# Nanobody variants against an HMA domain-containing protein

The target is an HMA domain-containing protein from the Parcubacteria group.

Target sequence: MAIIKKKYNVEGMHCGACATGIQMYLSNTDGVKNVSVDYNSKKAEVEYDDAKISDEGIAKAVSELGYTIKPE

Starting nanobody, numbered sequentially rather than by an antibody scheme: EVQVVESGGGLVQPGGSLRLSCAASGFTFRDDSTIIAWYRQAPGNQHERVAIIFHEDRTAYRDSVKGRFTISRDNAKNTGYLQMNSLKSEDTAVYYCATYEVDEESNENDPEYWGQGTQVTVSS

Every structure here is predicted, and every binding outcome is computed from those structures rather than measured.

## Step 1: F54R

Consider F54R, in CDR2. Relative to the starting design, our first template, predicted affinity is lowered. The binder's Phe54 rests against target Leu65 and Tyr67, whereas the arginine variant cannot be placed reliably on the target. A charged group may be ill suited to these largely nonpolar neighbours, though there are no dependable new contacts to confirm it. Phe54 stays.

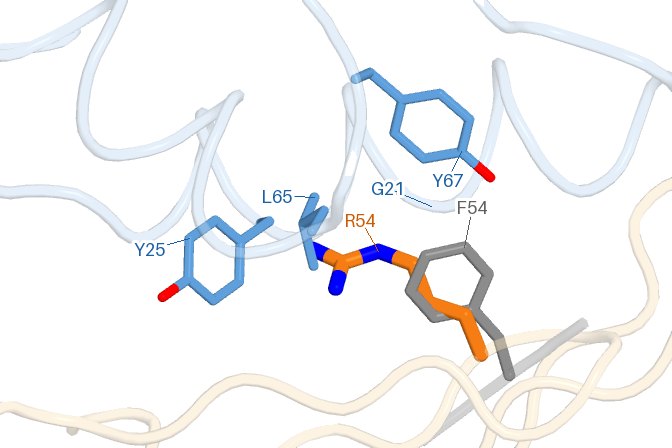
F54R laid onto the earlier design's pose, with the old side chain in gray, the new one in orange, and target Gly21, Tyr25, Leu65 and Tyr67 in blue. These views use one predicted model apiece and draw its polar contacts as dashes; the text counts only contacts that most of the models share.

## Step 2: F54N

With the template as the baseline, F54N keeps predicted affinity about level. A small polar amide replaces the ring that meets target Leu65 and Tyr67, and again the binding geometry is uncertain. The contacts cannot explain this tie, so it is weak evidence that asparagine fits here. The template is unchanged.

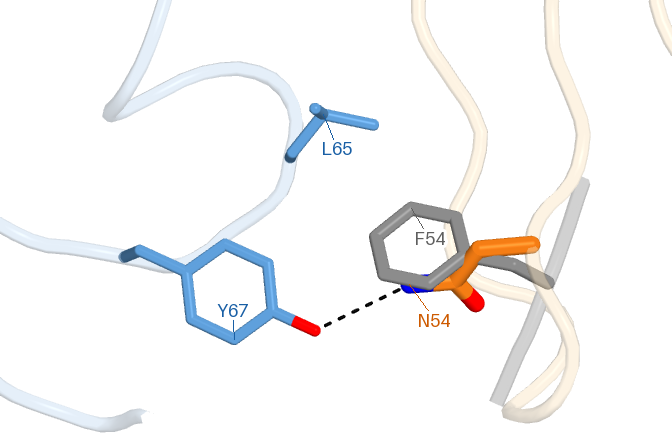
F54N, shown with target Leu65 and Tyr67.

## Step 3: A60G

With A60G, also in CDR2, modelled binding comes out far stronger than for the template. Ala60 sits against target Tyr25 and Leu65, both in helices, while glycine only grazes them.

The neighbours adjust as well. Binder Ile52 gains contact with target Gly21. Binder Arg49 shifts its packing from target Tyr25 to Met24, and its backbone forms a hydrogen bond to target Asn28. Binder Asp63 is no longer close to the like charge of target Glu64. Removing the methyl group probably lets the whole surface seat better. A60G joins the template.

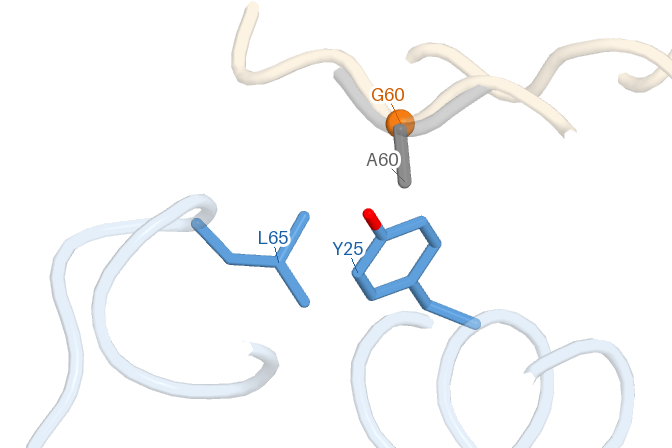
A60G beside target Tyr25 and Leu65, with the old binder laid onto the new pose.

## Step 4: E105D

Next is E105D, in CDR3, and predicted affinity is maintained. Both acidic side chains only brush target Asn40, which may be why their length matters little. Binder Ile52 loses contact with target Gly21, and hydrogen bonds from binder Lys66 to target Tyr25 and between the backbones of binder Glu104 and target Gly16 disappear, all without evident cost. We keep Glu105.

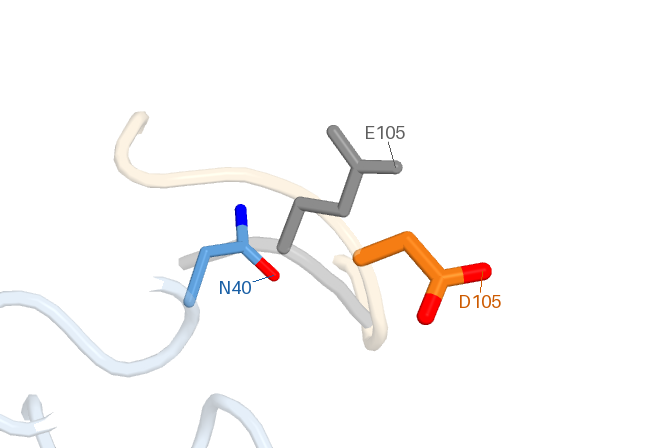
E105D, shown with target Asn40.

## Step 5: I35Y

Consider I35Y, in CDR1. Relative to the template, computed affinity is greatly lowered. Ile35 lies against Ala17, Thr20 and Met24, along one face of a target helix. The tyrosine variant has no trustworthy docked arrangement. A plausible reading is that its long, hydroxyl-tipped ring does not fit a space suited to a compact hydrophobic group. Ile35 stays.

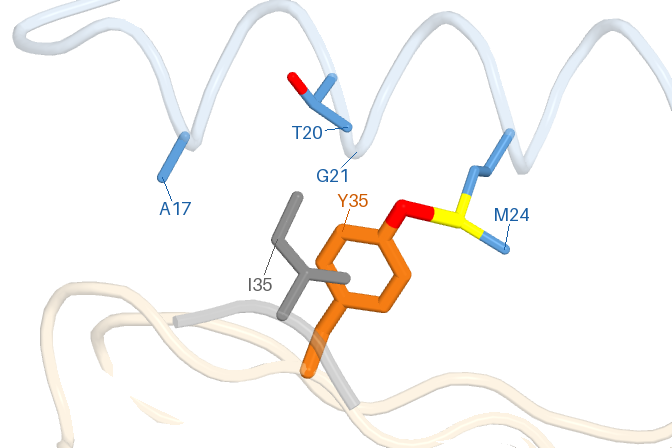
I35Y, shown with target Ala17, Thr20, Gly21 and Met24.

## Step 6: F54Y

Taking the template as the baseline, F54Y sharply lowers predicted affinity. In the current template, Phe54 is bordered by target Cys18, Gly21, Leu65 and Tyr67. Tyrosine adds only a hydroxyl, yet the complex can no longer be modelled with confidence. There may be neither room nor a hydrogen-bond partner for that group at the tip of the ring. The swap is dropped.

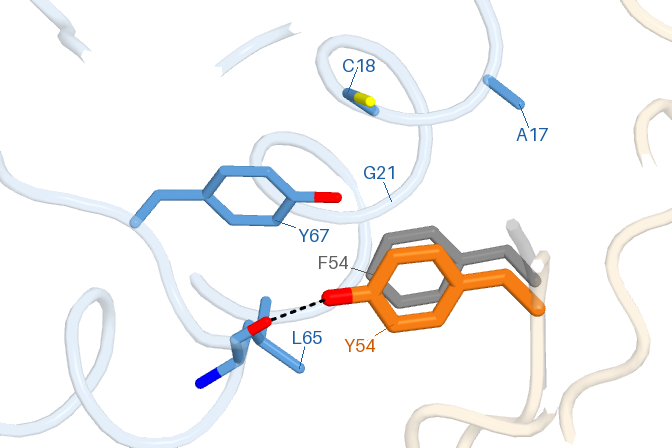
F54Y among target Ala17, Cys18, Gly21, Leu65 and Tyr67.

## Step 7: F54L

With F54L, predicted binding comes out weaker than for the template. Leucine still meets target Gly21 and Tyr67 but misses Cys18 and Leu65. Binder Arg49 moves from target Met24 back to Tyr25, and binder Arg62 and Lys66 lose their hydrogen bonds to target Asn28 and Tyr25, respectively.

Of the residues tried here, only the nonpolar phenylalanine and leucine give a well-defined complex, and the ring seems to fill the site better. Size alone cannot be the explanation, since the small asparagine ties in step 2. Phe54 remains.

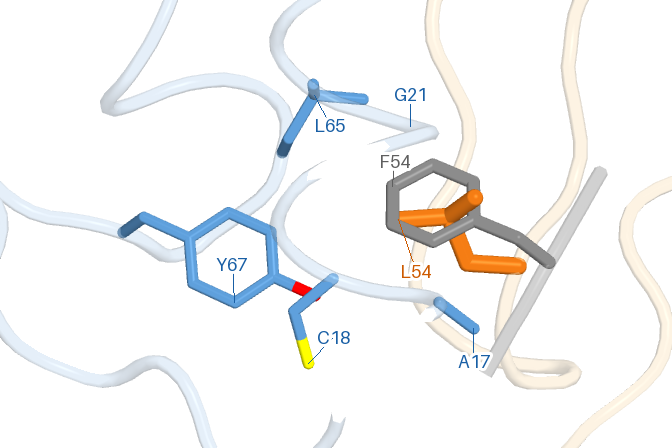
F54L among target Ala17, Cys18, Gly21, Leu65 and Tyr67.

## Step 8: G60M

We turn to G60M, and predicted affinity worsens. Methionine makes fuller contact than glycine with target Tyr25 and Leu65. Elsewhere, binder Asp32 reaches target Cys15, and binder Asp110 hydrogen-bonds to target Thr20. However, binder Ile52 leaves target Gly21, and binder Arg49 and Arg62 lose their hydrogen bonds to target Asn28. Like alanine, methionine appears to gain local contact at the expense of the surrounding fit. Gly60 stays.

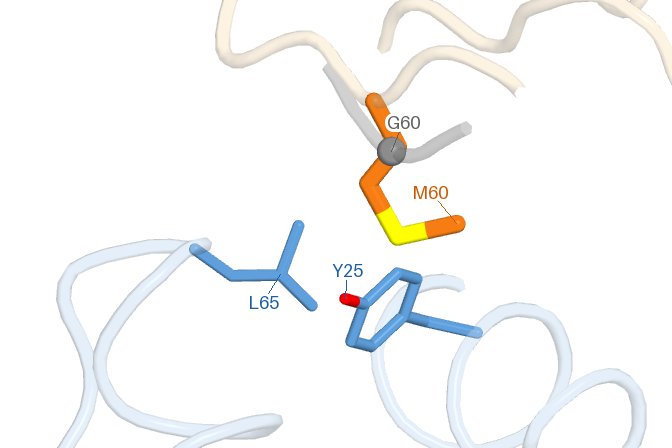
G60M beside target Tyr25 and Leu65.

## Step 9: T59A

Consider T59A, in CDR2. Relative to the template, predicted affinity is raised. The swap trims a branched, polar side chain to a methyl group. Both residues make only glancing contact with target Leu65, and no interactions change elsewhere, so the contacts leave the gain unexplained. T59A is carried forward with A60G.

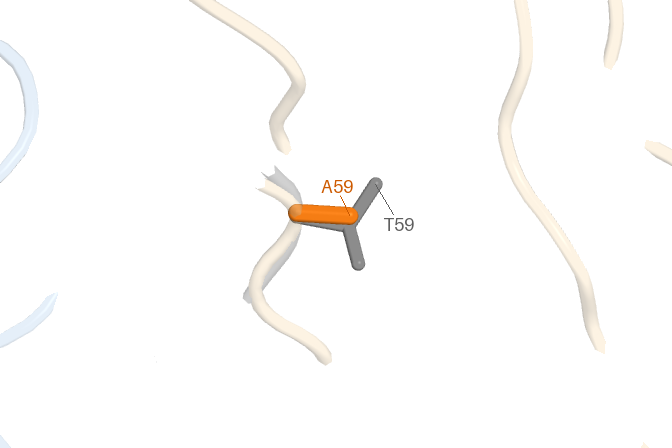
T59A, with no target residue close enough to be drawn.

## Step 10: D110V

Against the updated template, D110V in CDR3 raises modelled affinity. Asp110 has no consistent partner on the target, whereas valine lightly touches target Thr20. The hydrogen bond from binder Lys66 to target Tyr25 is lost. Replacing a charge with a nonpolar group at the rim of the interface may help, but so faint a contact makes this tentative. D110V enters the template.

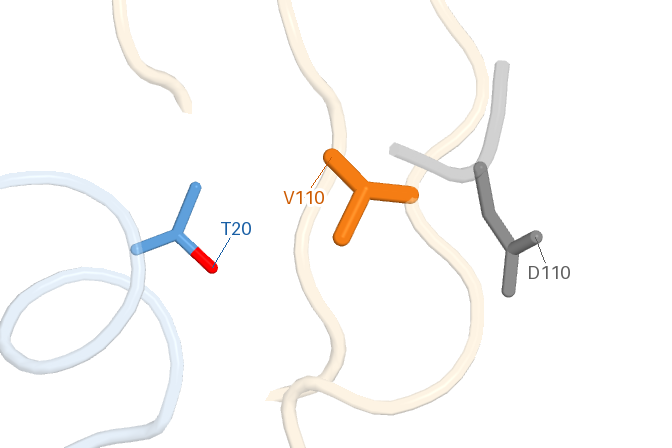
D110V, shown with target Thr20.

## Step 11: I35N

With I35N, computed binding comes out far weaker than for the template. Asparagine gives up isoleucine's packing against target Ala17, Thr20 and Met24 for a hydrogen bond to the Ala17 backbone, while binder Arg49 gains packing against target Asn28. These additions apparently cannot replace the nonpolar contact. Together with I35Y, this suggests that both shape and hydrophobicity matter here. We keep Ile35.

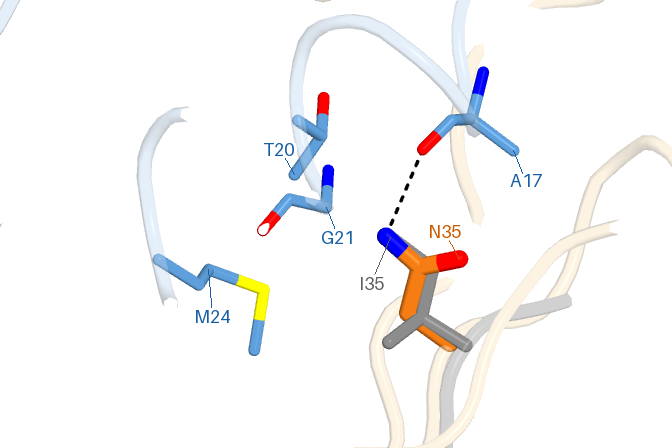
I35N, shown with target Ala17, Thr20, Gly21 and Met24.

## Step 12: R58I

The next swap is R58I, in CDR2, and predicted affinity worsens. Arg58 hydrogen-bonds to the backbone of target Leu65 and Gly66, and it both lies against and hydrogen-bonds to target Tyr67. Isoleucine offers nonpolar contact with Leu65 and Tyr67, but its side chain cannot donate hydrogen bonds, which probably accounts for the loss. Arg58 stays.

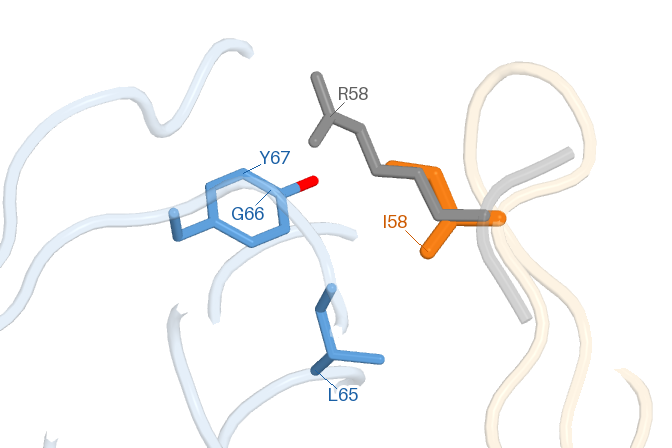
R58I beside target Leu65, Gly66 and Tyr67.

## Step 13: Y61F

Consider Y61F, in CDR2. Relative to the template, expected affinity is neither raised nor lowered. With or without its hydroxyl, the ring only skims target Tyr25, so that group seems to contribute little. Binder Lys66 regains its hydrogen bond to the same target residue, with no clear benefit. The template keeps Tyr61.

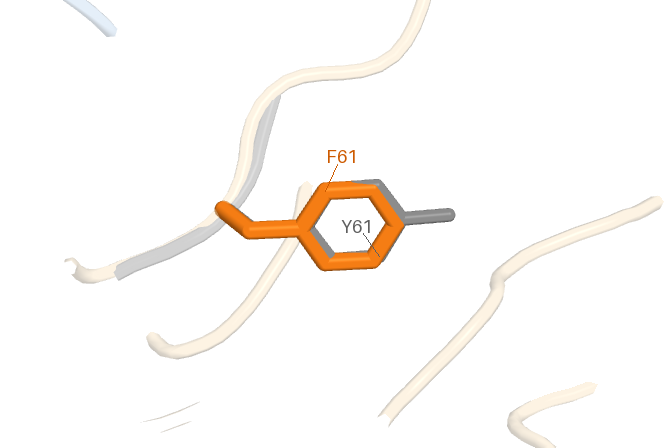
Y61F, with no target residue near enough to be shown.

## Step 14: G60I

With the template as the baseline, G60I greatly lowers predicted affinity. Isoleucine presses against target Tyr25 and Leu65, which glycine scarcely reaches. Binder His55 gains contact with target His14, but binder Ile52 loses target Gly21 and Tyr25, and the backbone of binder Arg49 loses its hydrogen bond to target Asn28.

Alanine, methionine and isoleucine all fare worse than glycine, and all lack that hydrogen bond and the Ile52 contact with Gly21. A side chain here probably acts as a wedge. Gly60 is retained.

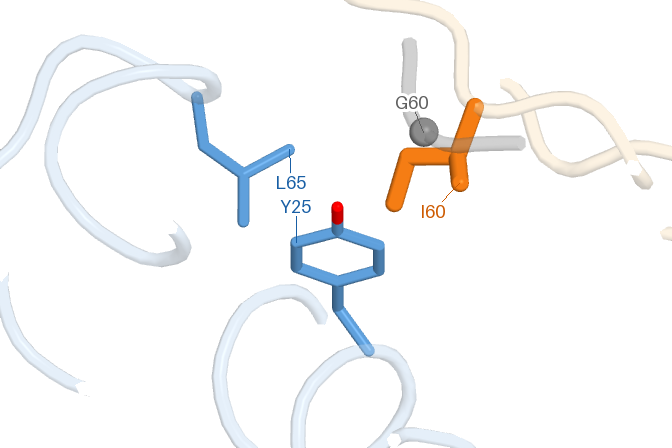
G60I beside target Tyr25 and Leu65.

## Step 15: R58M

With R58M, modelled binding comes out far weaker than for the template. Methionine is long and flexible like arginine and keeps contact with target Tyr67, but the hydrogen bonds to target Leu65, Gly66 and Tyr67 vanish. Binder Ile52 also parts from target Tyr25. Reach seems insufficient without arginine's guanidinium group, and the template is unchanged.

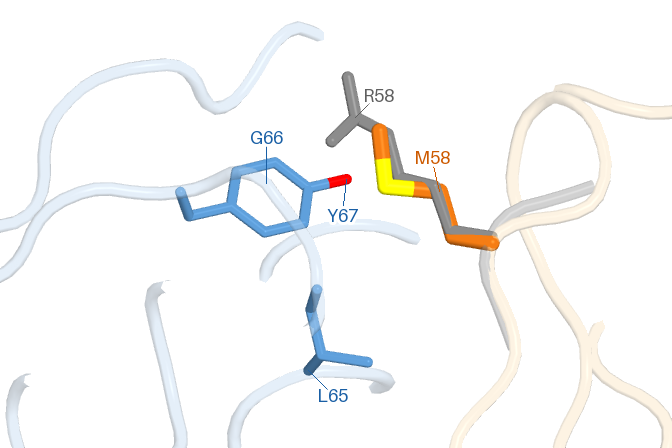
R58M beside target Leu65, Gly66 and Tyr67.

## Step 16: R58V

We turn to R58V, and predicted affinity worsens. Valine contacts only target Leu65, and binder Ile52 loses target Gly21 and Tyr25. Each replacement for Arg58 removes its hydrogen bonds, the likely shared cause of the losses. Valine and isoleucine may suffer less than methionine because they lean against Leu65. Arg58 stays.

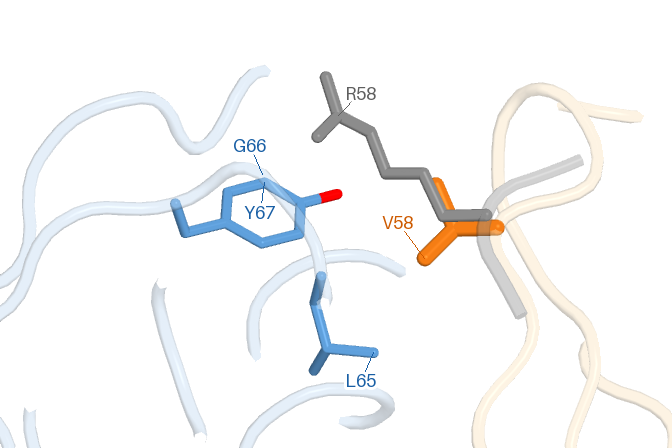
R58V beside target Leu65, Gly66 and Tyr67.

## The final design

The best design of the series carries T59A, A60G and D110V. It is predicted to bind far more strongly than the start, and its interface is modelled with confidence.

Final sequence: EVQVVESGGGLVQPGGSLRLSCAASGFTFRDDSTIIAWYRQAPGNQHERVAIIFHEDRAGYRDSVKGRFTISRDNAKNTGYLQMNSLKSEDTAVYYCATYEVDEESNENVPEYWGQGTQVTVSS

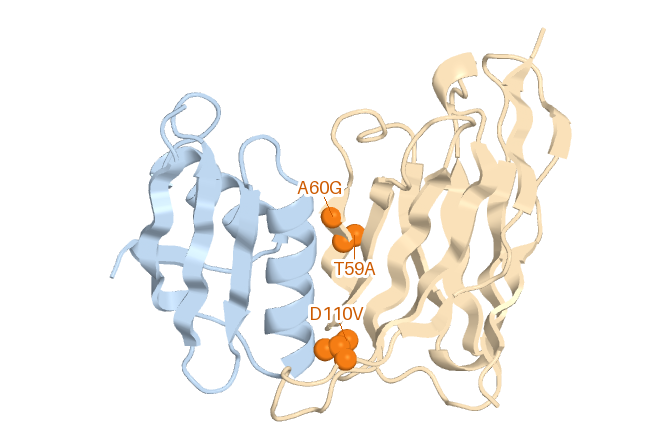
The whole final complex, with the target in pale blue, the binder in pale orange, and side chains that differ from the start as orange spheres.

## What this target wants from a binder

The predictions favor nonpolar contact along the target helix bearing Ala17, Thr20, Gly21 and Met24, and across nearby Leu65 and Tyr67. On the binder, that means a compact, hydrophobic isoleucine at 35 and a plain phenyl ring at 54. They also favor arginine at 58, to hydrogen-bond with target Leu65, Gly66 and Tyr67, and glycine at 60, apparently to leave room beside target Tyr25 and Leu65. Alanine at 59 and valine at 110 help for less clear reasons.

Other binder residues support the modelled interface but are untested by swaps. Arg49, Ile52, Tyr100 and Val102 line the same helix, Asp32 and His55 meet target Cys15, Lys66 forms a salt bridge with target Glu64, and Arg62, Glu104 and Asn107 add hydrogen bonds.

The predictions disfavor bulky or polar residues at binder position 35, arginine, tyrosine or leucine at 54, nonpolar replacements at 58, and every side chain tried at 60. Conservative swaps at the peripheral positions 61 and 105 make little predicted difference.